Mutations in an antibody Fv modelled against a DUF370 protein

The target was a DUF370 domain-containing protein from uncultured Clostridium sp.: MLVSIGFENYINKDEVVAVVSAKSAPSKRMIEGAREQNLLVDATMGKMTNTILVMKSRHVVLSHNMKGTIVKRFNSCIK

The starting Fv, numbered sequentially along each chain, was: VH: QVQLQESGPGLVKPSQTLSLTCTVSAYSISKGYNWNWIRQHPGKGLEWIGYINSSGSTRYNPSLKSRVTISRDTSKNQFSLKLSSVTAADTAVYYCARQNDWALFDSWGQGTTLTVSS VL: DIQMTQSPSSLSASVGDRVTITCRASQNIDSSLAWYQQKPGKVPKPLIYSASDSASGVPSRFSGSGSGTDFTLTISSLQPEDVATYFCHQVSDYGSTFGAGTKLELK

Folding the sequences together gives this model.
Amino acid sequence: MLVSIGFENYINKDEVVAVVSAKSAPSKRMIEGAREQNLLVDATMGKMTNTILVMKSRHVVLSHNMKGTIVKRFNSCIK
Amino acid sequence: QVQLQESGPGLVKPSQTLSLTCTVSAYSISKGYNWNWIRQHPGKGLEWIGYINSSGSTRYNPSLKSRVTISRDTSKNQFSLKLSSVTAADTAVYYCARQNDWALFDSWGQGTTLTVSS
Amino acid sequence: DIQMTQSPSSLSASVGDRVTITCRASQNIDSSLAWYQQKPGKVPKPLIYSASDSASGVPSRFSGSGSGTDFTLTISSLQPEDVATYFCHQVSDYGSTFGAGTKLELK
């Protein structure tokens, strides 16, 4: 099931481990770690990162969409 | 620590094309972030011109879009601004800046003054 | 185009004063706002991102607040080294726009 994460980017909901705020110190460390390992997927189109999605593959996906918006979309998608 | 340095002519005649280059050290422009041009008119505020991101995609200020081209040379770790058909209104200090994942300009060059004069 | 209206355009305050500078966006930008400090003859320096988060190395006397359209930068106790021009900056889906700046001087 593909769910929008903004700017015509989509994510496979079934592969997501966590949806977290980008503002916390743990999230900032996670972003930098993923960048260093070439596991960062930037879906923000140069806008502020509000949400990060942690994937089963260990990729970290950045979204401009608010966490609550993405969670609402996940909950609307029953599969 | 990432460092950015602008270079280019200090003086350009009206109707010509301004060409500026930003040389980046201690961080690869193809590894991450957005690489921006920003200008500051004499005694006034800041104006965002545009960026080139780490994959080579560009975005420009709509008010300048028809005159602006931003490009890069990854082998030299440089990105450049071309601004066509310049007028006196383009006289400003031009900065290059790195924009992080929170859209913050966290590193700036020293700026280079451009004067458009006959 | 999103316009950023910054006020006041200038102000004078004494050491120890609480200083408040505001920015108003013409449209909702959620928390997509940053604040920059530019000391005379220097390049701009980041202070606040995401409306309220402190940039690296910023003294605790600087704080940001607001969301939507109305945003505030506060200096809780002004220091002599805080003489600068302060700019707000938005990076929303509607563009990338700076406020006109607020020049802060000592009395």
């Amino acid at each position: 099931m593909l769910v929008s994460i903004g700017f015509e980017n989509y994510i496979n909901k079934d592969e997501v481990v966590a949806v977290v705020s980008a503002k916390s110190a743990p999230s900032k460390r996670m972003i930098e770690g993923a960048r260093e390992q070439n596991l960062l997927v930037d879906a923000t189109m140069g806008k502020m990162t509000n949400t990060i999605l942690v994937m089963k593959s260990r990729h970290v996906v950045l979204s401009h969409n608010m966490k609550g918006t993405i969670v609402k979309r996940f909950n609307s998608c029953i599969k | 620590q990432v460092q950015l340095q602008e270079s280019g002519p200090g003086l350009v005649k009206p109707s010509q094309t301004l060409s500026l280059t930003c040389t980046v050290s201690a961080y690869s422009i193809s590894k991450g972030y957005n690489w921006n041009w920003i200008r500051q008119h004499p005694g006034k505020g800041l104006e965002w011109i545009g960026y080139i991101n780490s994959s080579g995609s560009t975005r420009y200020n709509p008010s300048l879009k028809s005159r602006v081209t931003i490009s890069r040379d990854t082998s030299k770790n440089q990105f450049s601004l071309k601004l066509s058909s310049v007028t006196a209104a383009d006289t400003a200090v031009y900065y290059c800046a790195r924009q992080n994942d929170w859209a913050l300009f966290d590193s700036w060059g020293q700026g280079t003054t451009l004067t458009v004069s006959s | 185009d999103i316009q950023m209206t910054q006020s006041p355009s200038s102000l004078s305050a004494s050491v120890g004063d609480r200083v408040t500078i505001t920015c108003r966006a013409s449209q909702n930008i959620d928390s997509s706002l940053a604040w920059y400090q530019q000391k005379p003859g220097k390049v701009p320096k980041p202070l606040i991102y995401s409306a309220s988060d402190s940039a690296s190395g910023v003294p605790s006397r600087f704080s940001g607040s607001g969301s939507g359209t109305d945003f505030t930068l506060t200096i809780s106790s002004l220091q002599p080294e805080d003489v600068a021009t302060y700019f707000c900056h938005q990076v929303s889906d509607y563009g990338s726009t700076f406020g006109a700046g607020t020049k802060l001087e000592l009395k």

All structures and outcomes were predicted rather than measured, and may not reflect real binding.

The first step paired VH D101L with VH A103N, and the variant was predicted to bind more weakly than its parent. In CDR-H3, Asp101 had formed a salt bridge with target Arg35 and backbone hydrogen bonds with target Thr49, while Ala103 had rested against target Met48. No reliable pose emerged, so the lost charge was only one possible cause.

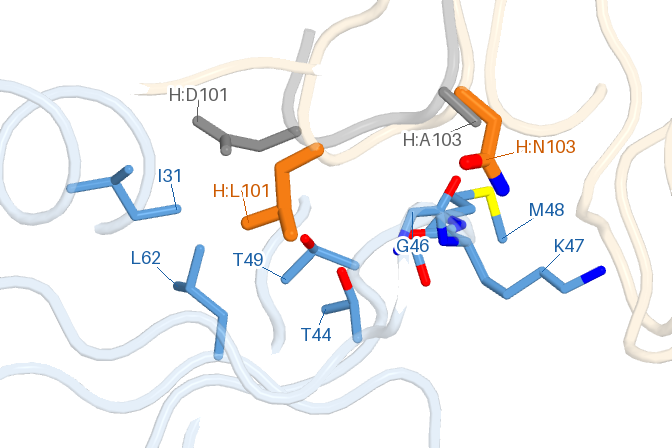
VH D101L and A103N on the parent's pose near target Met48 and Thr49, with old side chains gray, new ones orange and target residues blue. Each close-up shows one of several predicted models, with close polar atoms joined by dashes; the text counts only contacts that most of the models share.

VL S31N left predicted engagement of the target essentially unchanged and was not kept. In CDR-L1, Ser31 had grazed target Met48. The longer asparagine also reached target Lys23 and Asn50, but only lightly.

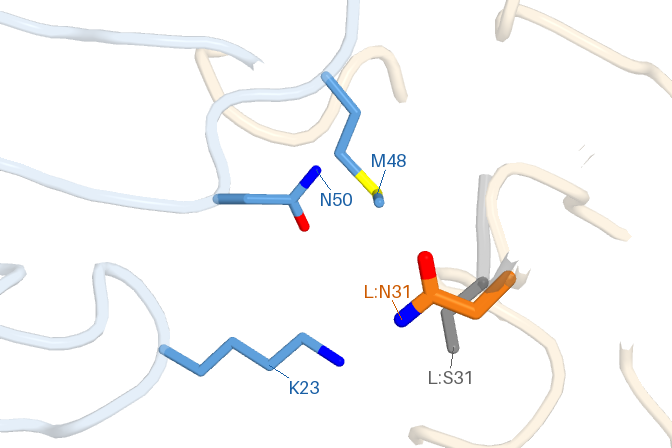
VL S31N beside target Lys23, Met48 and Asn50.

VH Y33E with VL S50N gave a weaker predicted binder. VH Tyr33 had hydrogen-bonded to target Glu32 and lain against target Arg35, and VL Ser50 had contacted target Met48. A glutamate might repel target Glu32, but the variant could not be placed with confidence and neither mutation was tested alone.

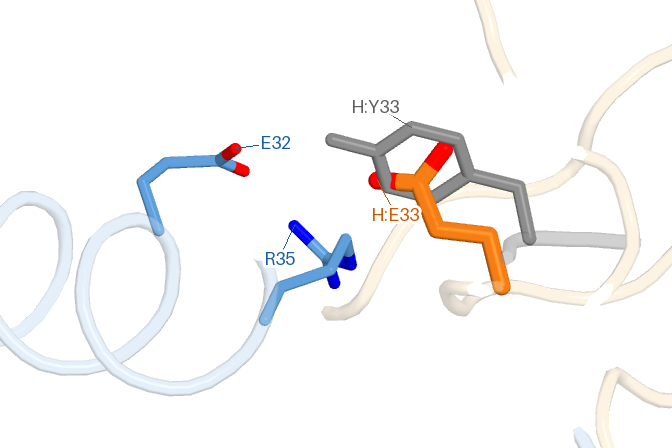
VH Y33E beside target Glu32 and Arg35.

VH Y51N with VL Y49R appeared to leave the modelled binder no better or worse. VH Tyr51 had hydrogen-bonded to the target Met45 backbone and covered Gly46, whereas asparagine made no lasting contact. In the VL framework, Arg49 gave up the tyrosine's hydrogen bond to target Lys28 and only brushed Ala22 and Lys23. Neither tyrosine seemed essential, and the parent was retained.

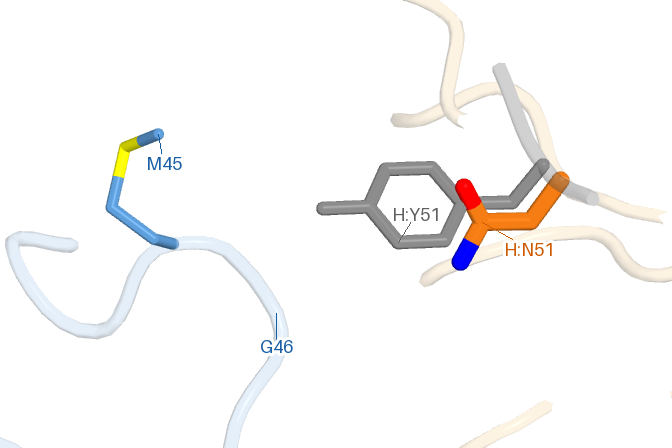
VH Y51N beside target Met45 and Gly46.

With VL D93N, computed affinity was on par with the parent, which again remained. Both side chains lay against target Phe7, suggesting that this CDR-L3 contact needed no charge. Target Lys47 gained a hydrogen bond from the VL Gly95 backbone but lost contact with VL Val91.

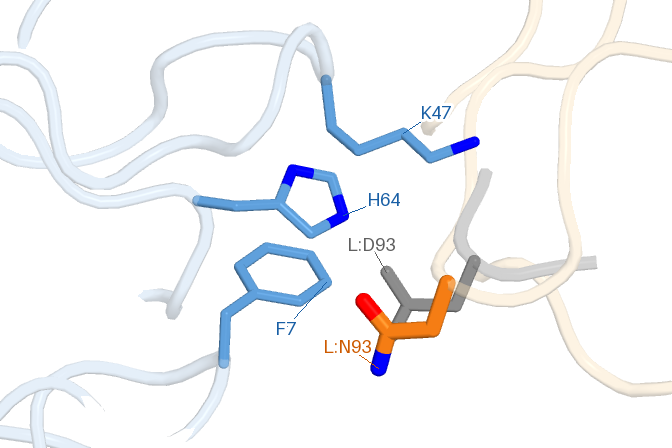
VL D93N beside target Phe7, Lys47 and His64.

For VH D101R with VL S50G, the predicted result was impaired binding. Arginine put a positive charge where aspartate had paired with target Arg35, and glycine removed a side chain that had met target Met48. Repulsion was plausible, but no dependable pose was available to separate the two effects.

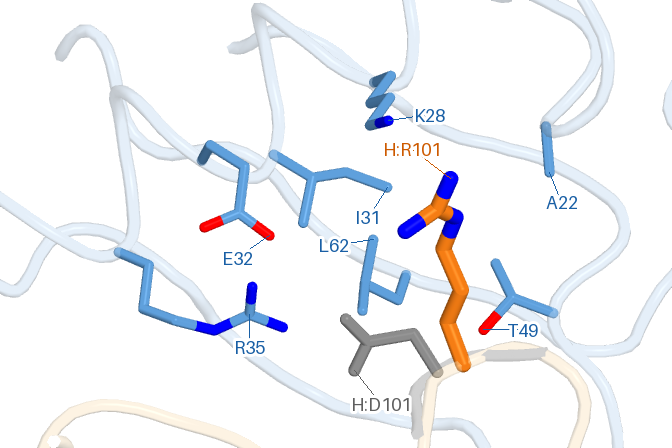
VH D101R near target Glu32, Arg35 and Thr49.

The variant carrying VH N34Y and VH R59V was expected to bind about as well as the parent and was set aside. VH Asn34 had scarcely reached target Gly46, whereas tyrosine settled against Met48. VH Val59 contacted target Lys47 without the arginine's like charge. The pose also changed, making these contacts hard to compare.

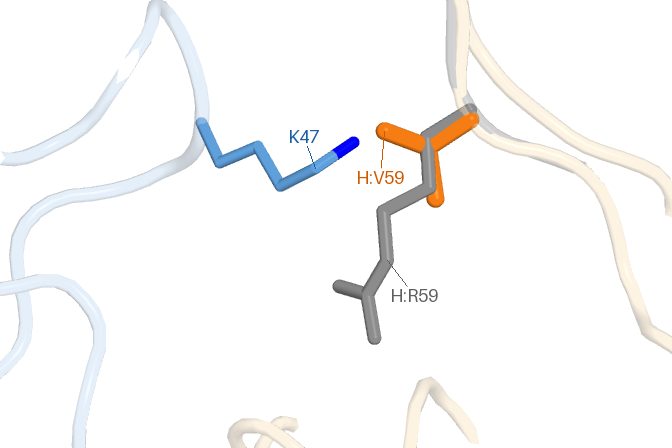
VH R59V beside target Lys47, with the parent laid onto the new pose.

VL I29D greatly improved predicted engagement and became the parent. Ile29 in CDR-L1 had made no persistent contact, but aspartate formed a salt bridge with target Lys47. VH Arg59 no longer sat near that lysine and instead lay against target Met45, while VH Lys31 met target Arg35. Giving the lysine an acidic partner in place of a basic neighbour probably contributed to the gain.

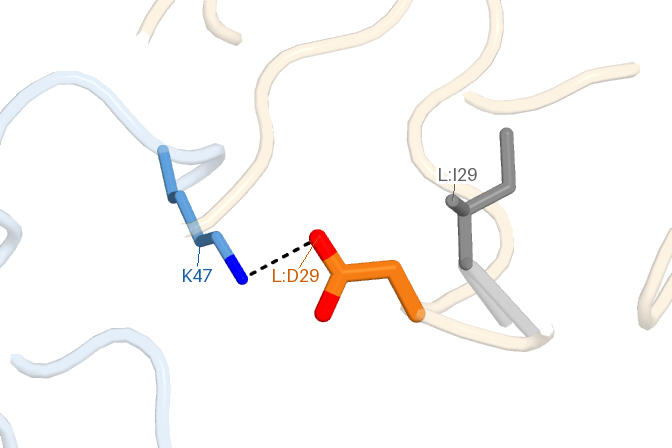
VL I29D beside target Lys47, with the parent laid onto the new pose.

VH G32F gave a far weaker predicted binder. Gly32 in CDR-H1 had only just reached target Arg35, and the variant had no trustworthy pose. The position may lack room for a ring, or the loop may need glycine's backbone freedom.

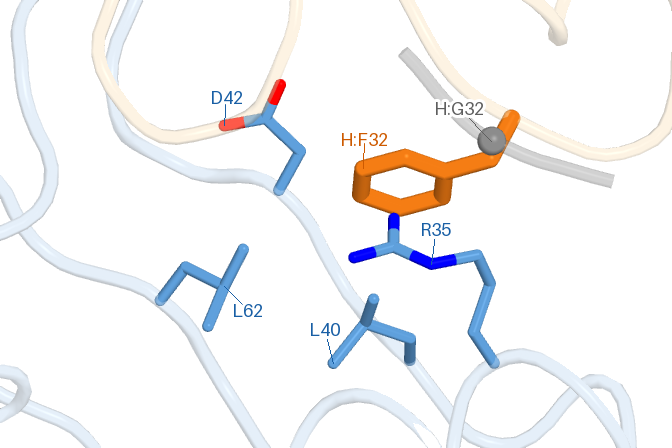
VH G32F near target Arg35, Leu40, Asp42 and Leu62.

VL D30E appeared to make no difference to modelled binding and was not adopted. Both acids merely skimmed target His64, so the extra methylene brought no new interaction.

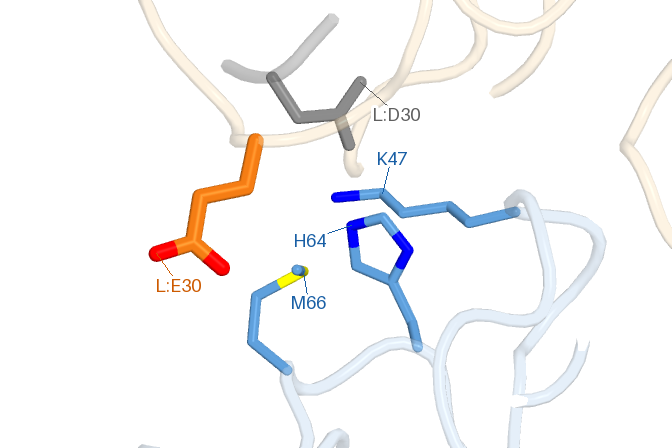
VL D30E near target Lys47, His64 and Met66.

With VH Q99L, computed affinity improved, and the mutation was carried forward. Gln99 in CDR-H3 had made slight contact with target Gly46, whereas leucine packed against it, now joined by VL Val91. Glycine leaves its backbone exposed, and a nonpolar side chain may cover that surface at less cost than an amide that must shed water.

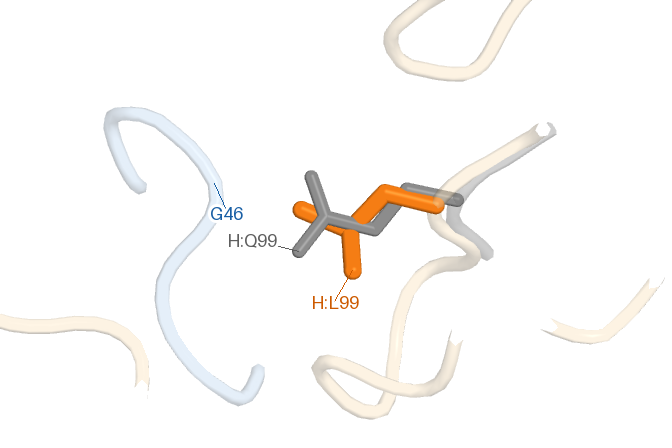
VH Q99L beside target Gly46.

For VH R59V with VL D53L, the prediction was severely impaired binding. VH Arg59 had lain along target Met45 and hydrogen-bonded to its backbone, and VL Asp53 had formed a salt bridge with target Lys23. Neither replacement kept a stable contact, and that lysine also lost VL Ser50 and VH Trp102. R59V had been tolerated earlier, but in another pair and pose, so the blame could not be divided.

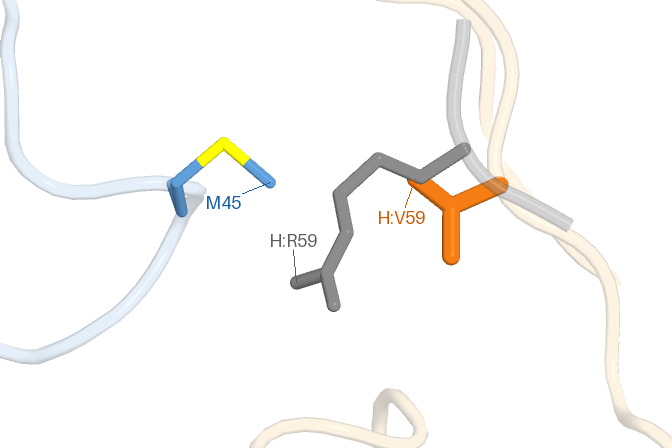
VH R59V beside target Met45.

The variant with VH Y51K and VL S31L was predicted to bind much more weakly. VH Lys51 preserved the hydrogen bond to the target Met45 backbone, but neighbouring VH Arg59 lost its own, perhaps through crowding of positive charges. VL Leu31 lost the serine's faint contact with target Lys47, and VL Val91 left target Gly46. New contacts formed elsewhere, and the size of the loss was not clearly explained.

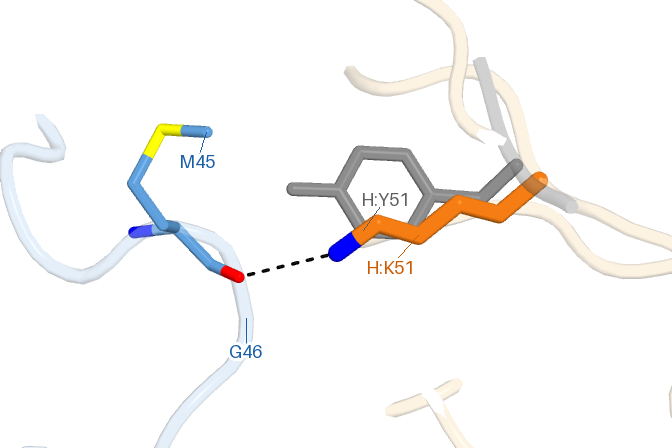
VH Y51K beside target Met45 and Gly46.

VH G32R with VL V91I caused a large loss of predicted engagement. VL Val91 had fitted against target Gly46 and Lys47, while VH Gly32 had lain near target Arg35. No credible pose was obtained. Bulk at VH position 32 was suspect because phenylalanine alone had fared similarly, but the isoleucine could not be cleared.

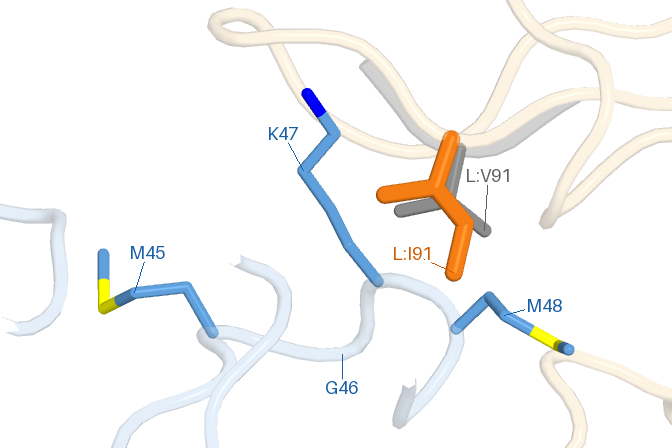
VL V91I on the parent's pose near target Met45, Gly46, Lys47 and Met48.

VH N34H with VH Y51F gave a stronger predicted binder, which became the parent. VH Asn34 had only grazed target Met45 and Gly46, whereas histidine packed against both and hydrogen-bonded to the Gly46 backbone. VH Phe51 traded the tyrosine's hydrogen bond for nonpolar contact with target Met45, and VH Trp102 gained target Ile31. Closer packing probably helped, although neither mutation could be credited alone.

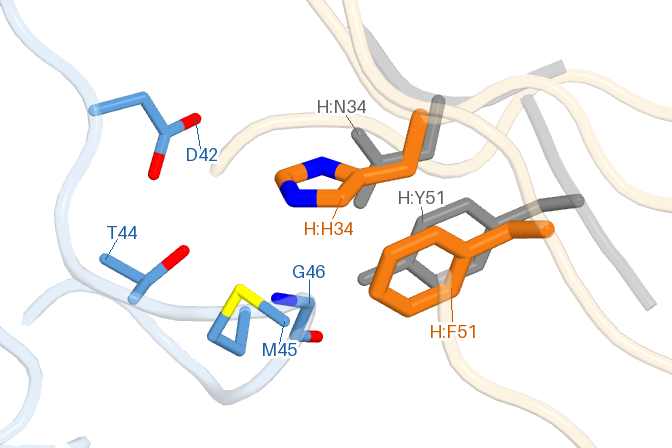
VH N34H and Y51F near target Asp42, Thr44, Met45 and Gly46.

VH W102Q appeared to leave the modelled binder far worse at binding. The CDR-H3 tryptophan had contacted target Ala22, Lys23, Lys28, Ile31, Met48 and Thr49, but glutamine only brushed Met48. VH Asp101 also lost a hydrogen bond to target Thr49, and VL Ser50 and Asp53 released target Lys23. The broad indole ring seemed both to fill this site and to support its neighbours.

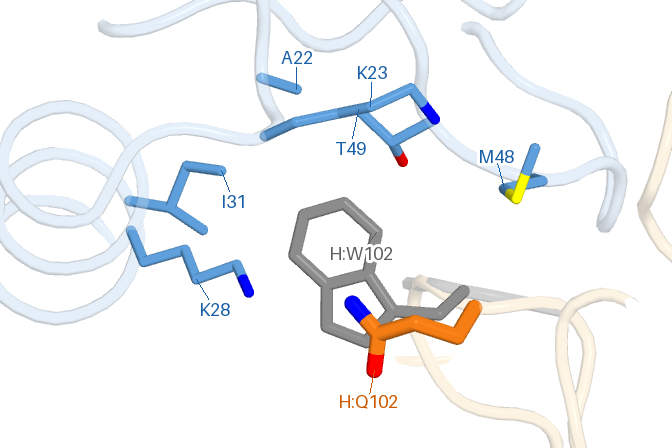
VH W102Q among target Ala22, Lys23, Lys28, Ile31, Met48 and Thr49.

With VL V91A, computed affinity matched that of the parent, which was kept. Alanine retained only light contact with target Gly46 and Lys47. VH Phe51 now reached target Gly46, possibly compensating, while VH Trp102 lost target Met48.

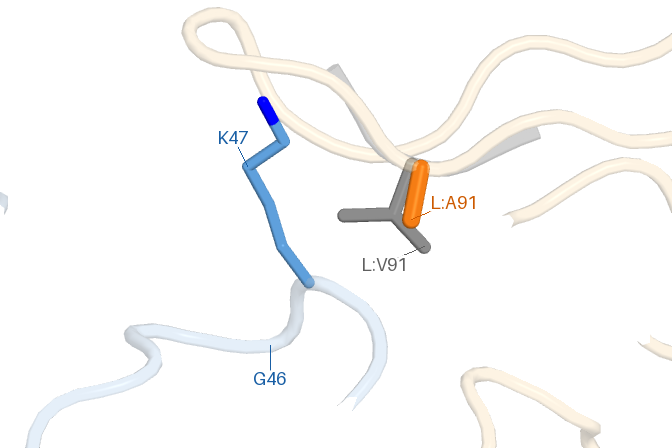
VL V91A beside target Gly46 and Lys47.

The best design combined VL I29D with VH Q99L, N34H and Y51F. It had a confidently modelled interface and was predicted to bind far better than the starting Fv: VH: QVQLQESGPGLVKPSQTLSLTCTVSAYSISKGYHWNWIRQHPGKGLEWIGFINSSGSTRYNPSLKSRVTISRDTSKNQFSLKLSSVTAADTAVYYCARLNDWALFDSWGQGTTLTVSS VL: DIQMTQSPSSLSASVGDRVTITCRASQNDDSSLAWYQQKPGKVPKPLIYSASDSASGVPSRFSGSGSGTDFTLTISSLQPEDVATYFCHQVSDYGSTFGAGTKLELK

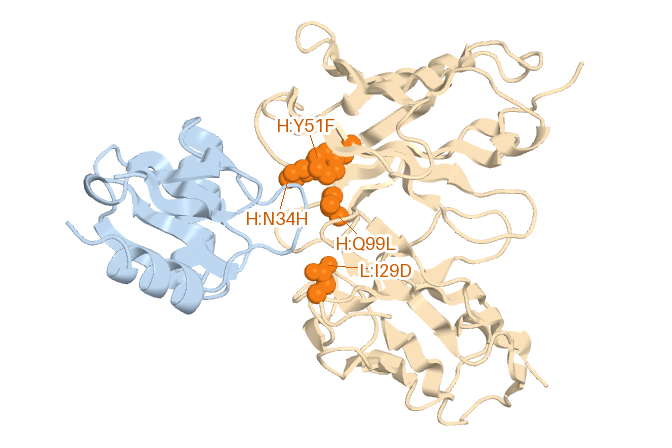
The final complex, with the target pale blue, the binder pale orange and side chains that differ from the start shown as orange spheres.

The predictions favored a binder that covered the target segment from Met45 to Thr49 and paired with the charges around it. The clearest gain came from an acid at VL position 29 facing target Lys47, which VL Asp93 also engaged in the best design. Target Met45 and Gly46 suited nonpolar or aromatic partners, with leucine at VH 99 and the histidine and phenylalanine pair at VH 34 and 51. The site between target Ala22, Ile31 and Met48 favored the large ring of VH Trp102.

Paired mutations gave less certain support for keeping VH Asp101 and Tyr33 against target Arg35, VH Arg59 along target Met45, and VL Ser50 and Asp53 beside target Lys23. Modest changes at VL 30, 31 and 93, or a smaller residue at VL 91, made little difference. The predictions argued against bulk at VH 32, shrinking VH Trp102 to a polar side chain, and combinations that removed the acidic partners of target Arg35 or Lys23.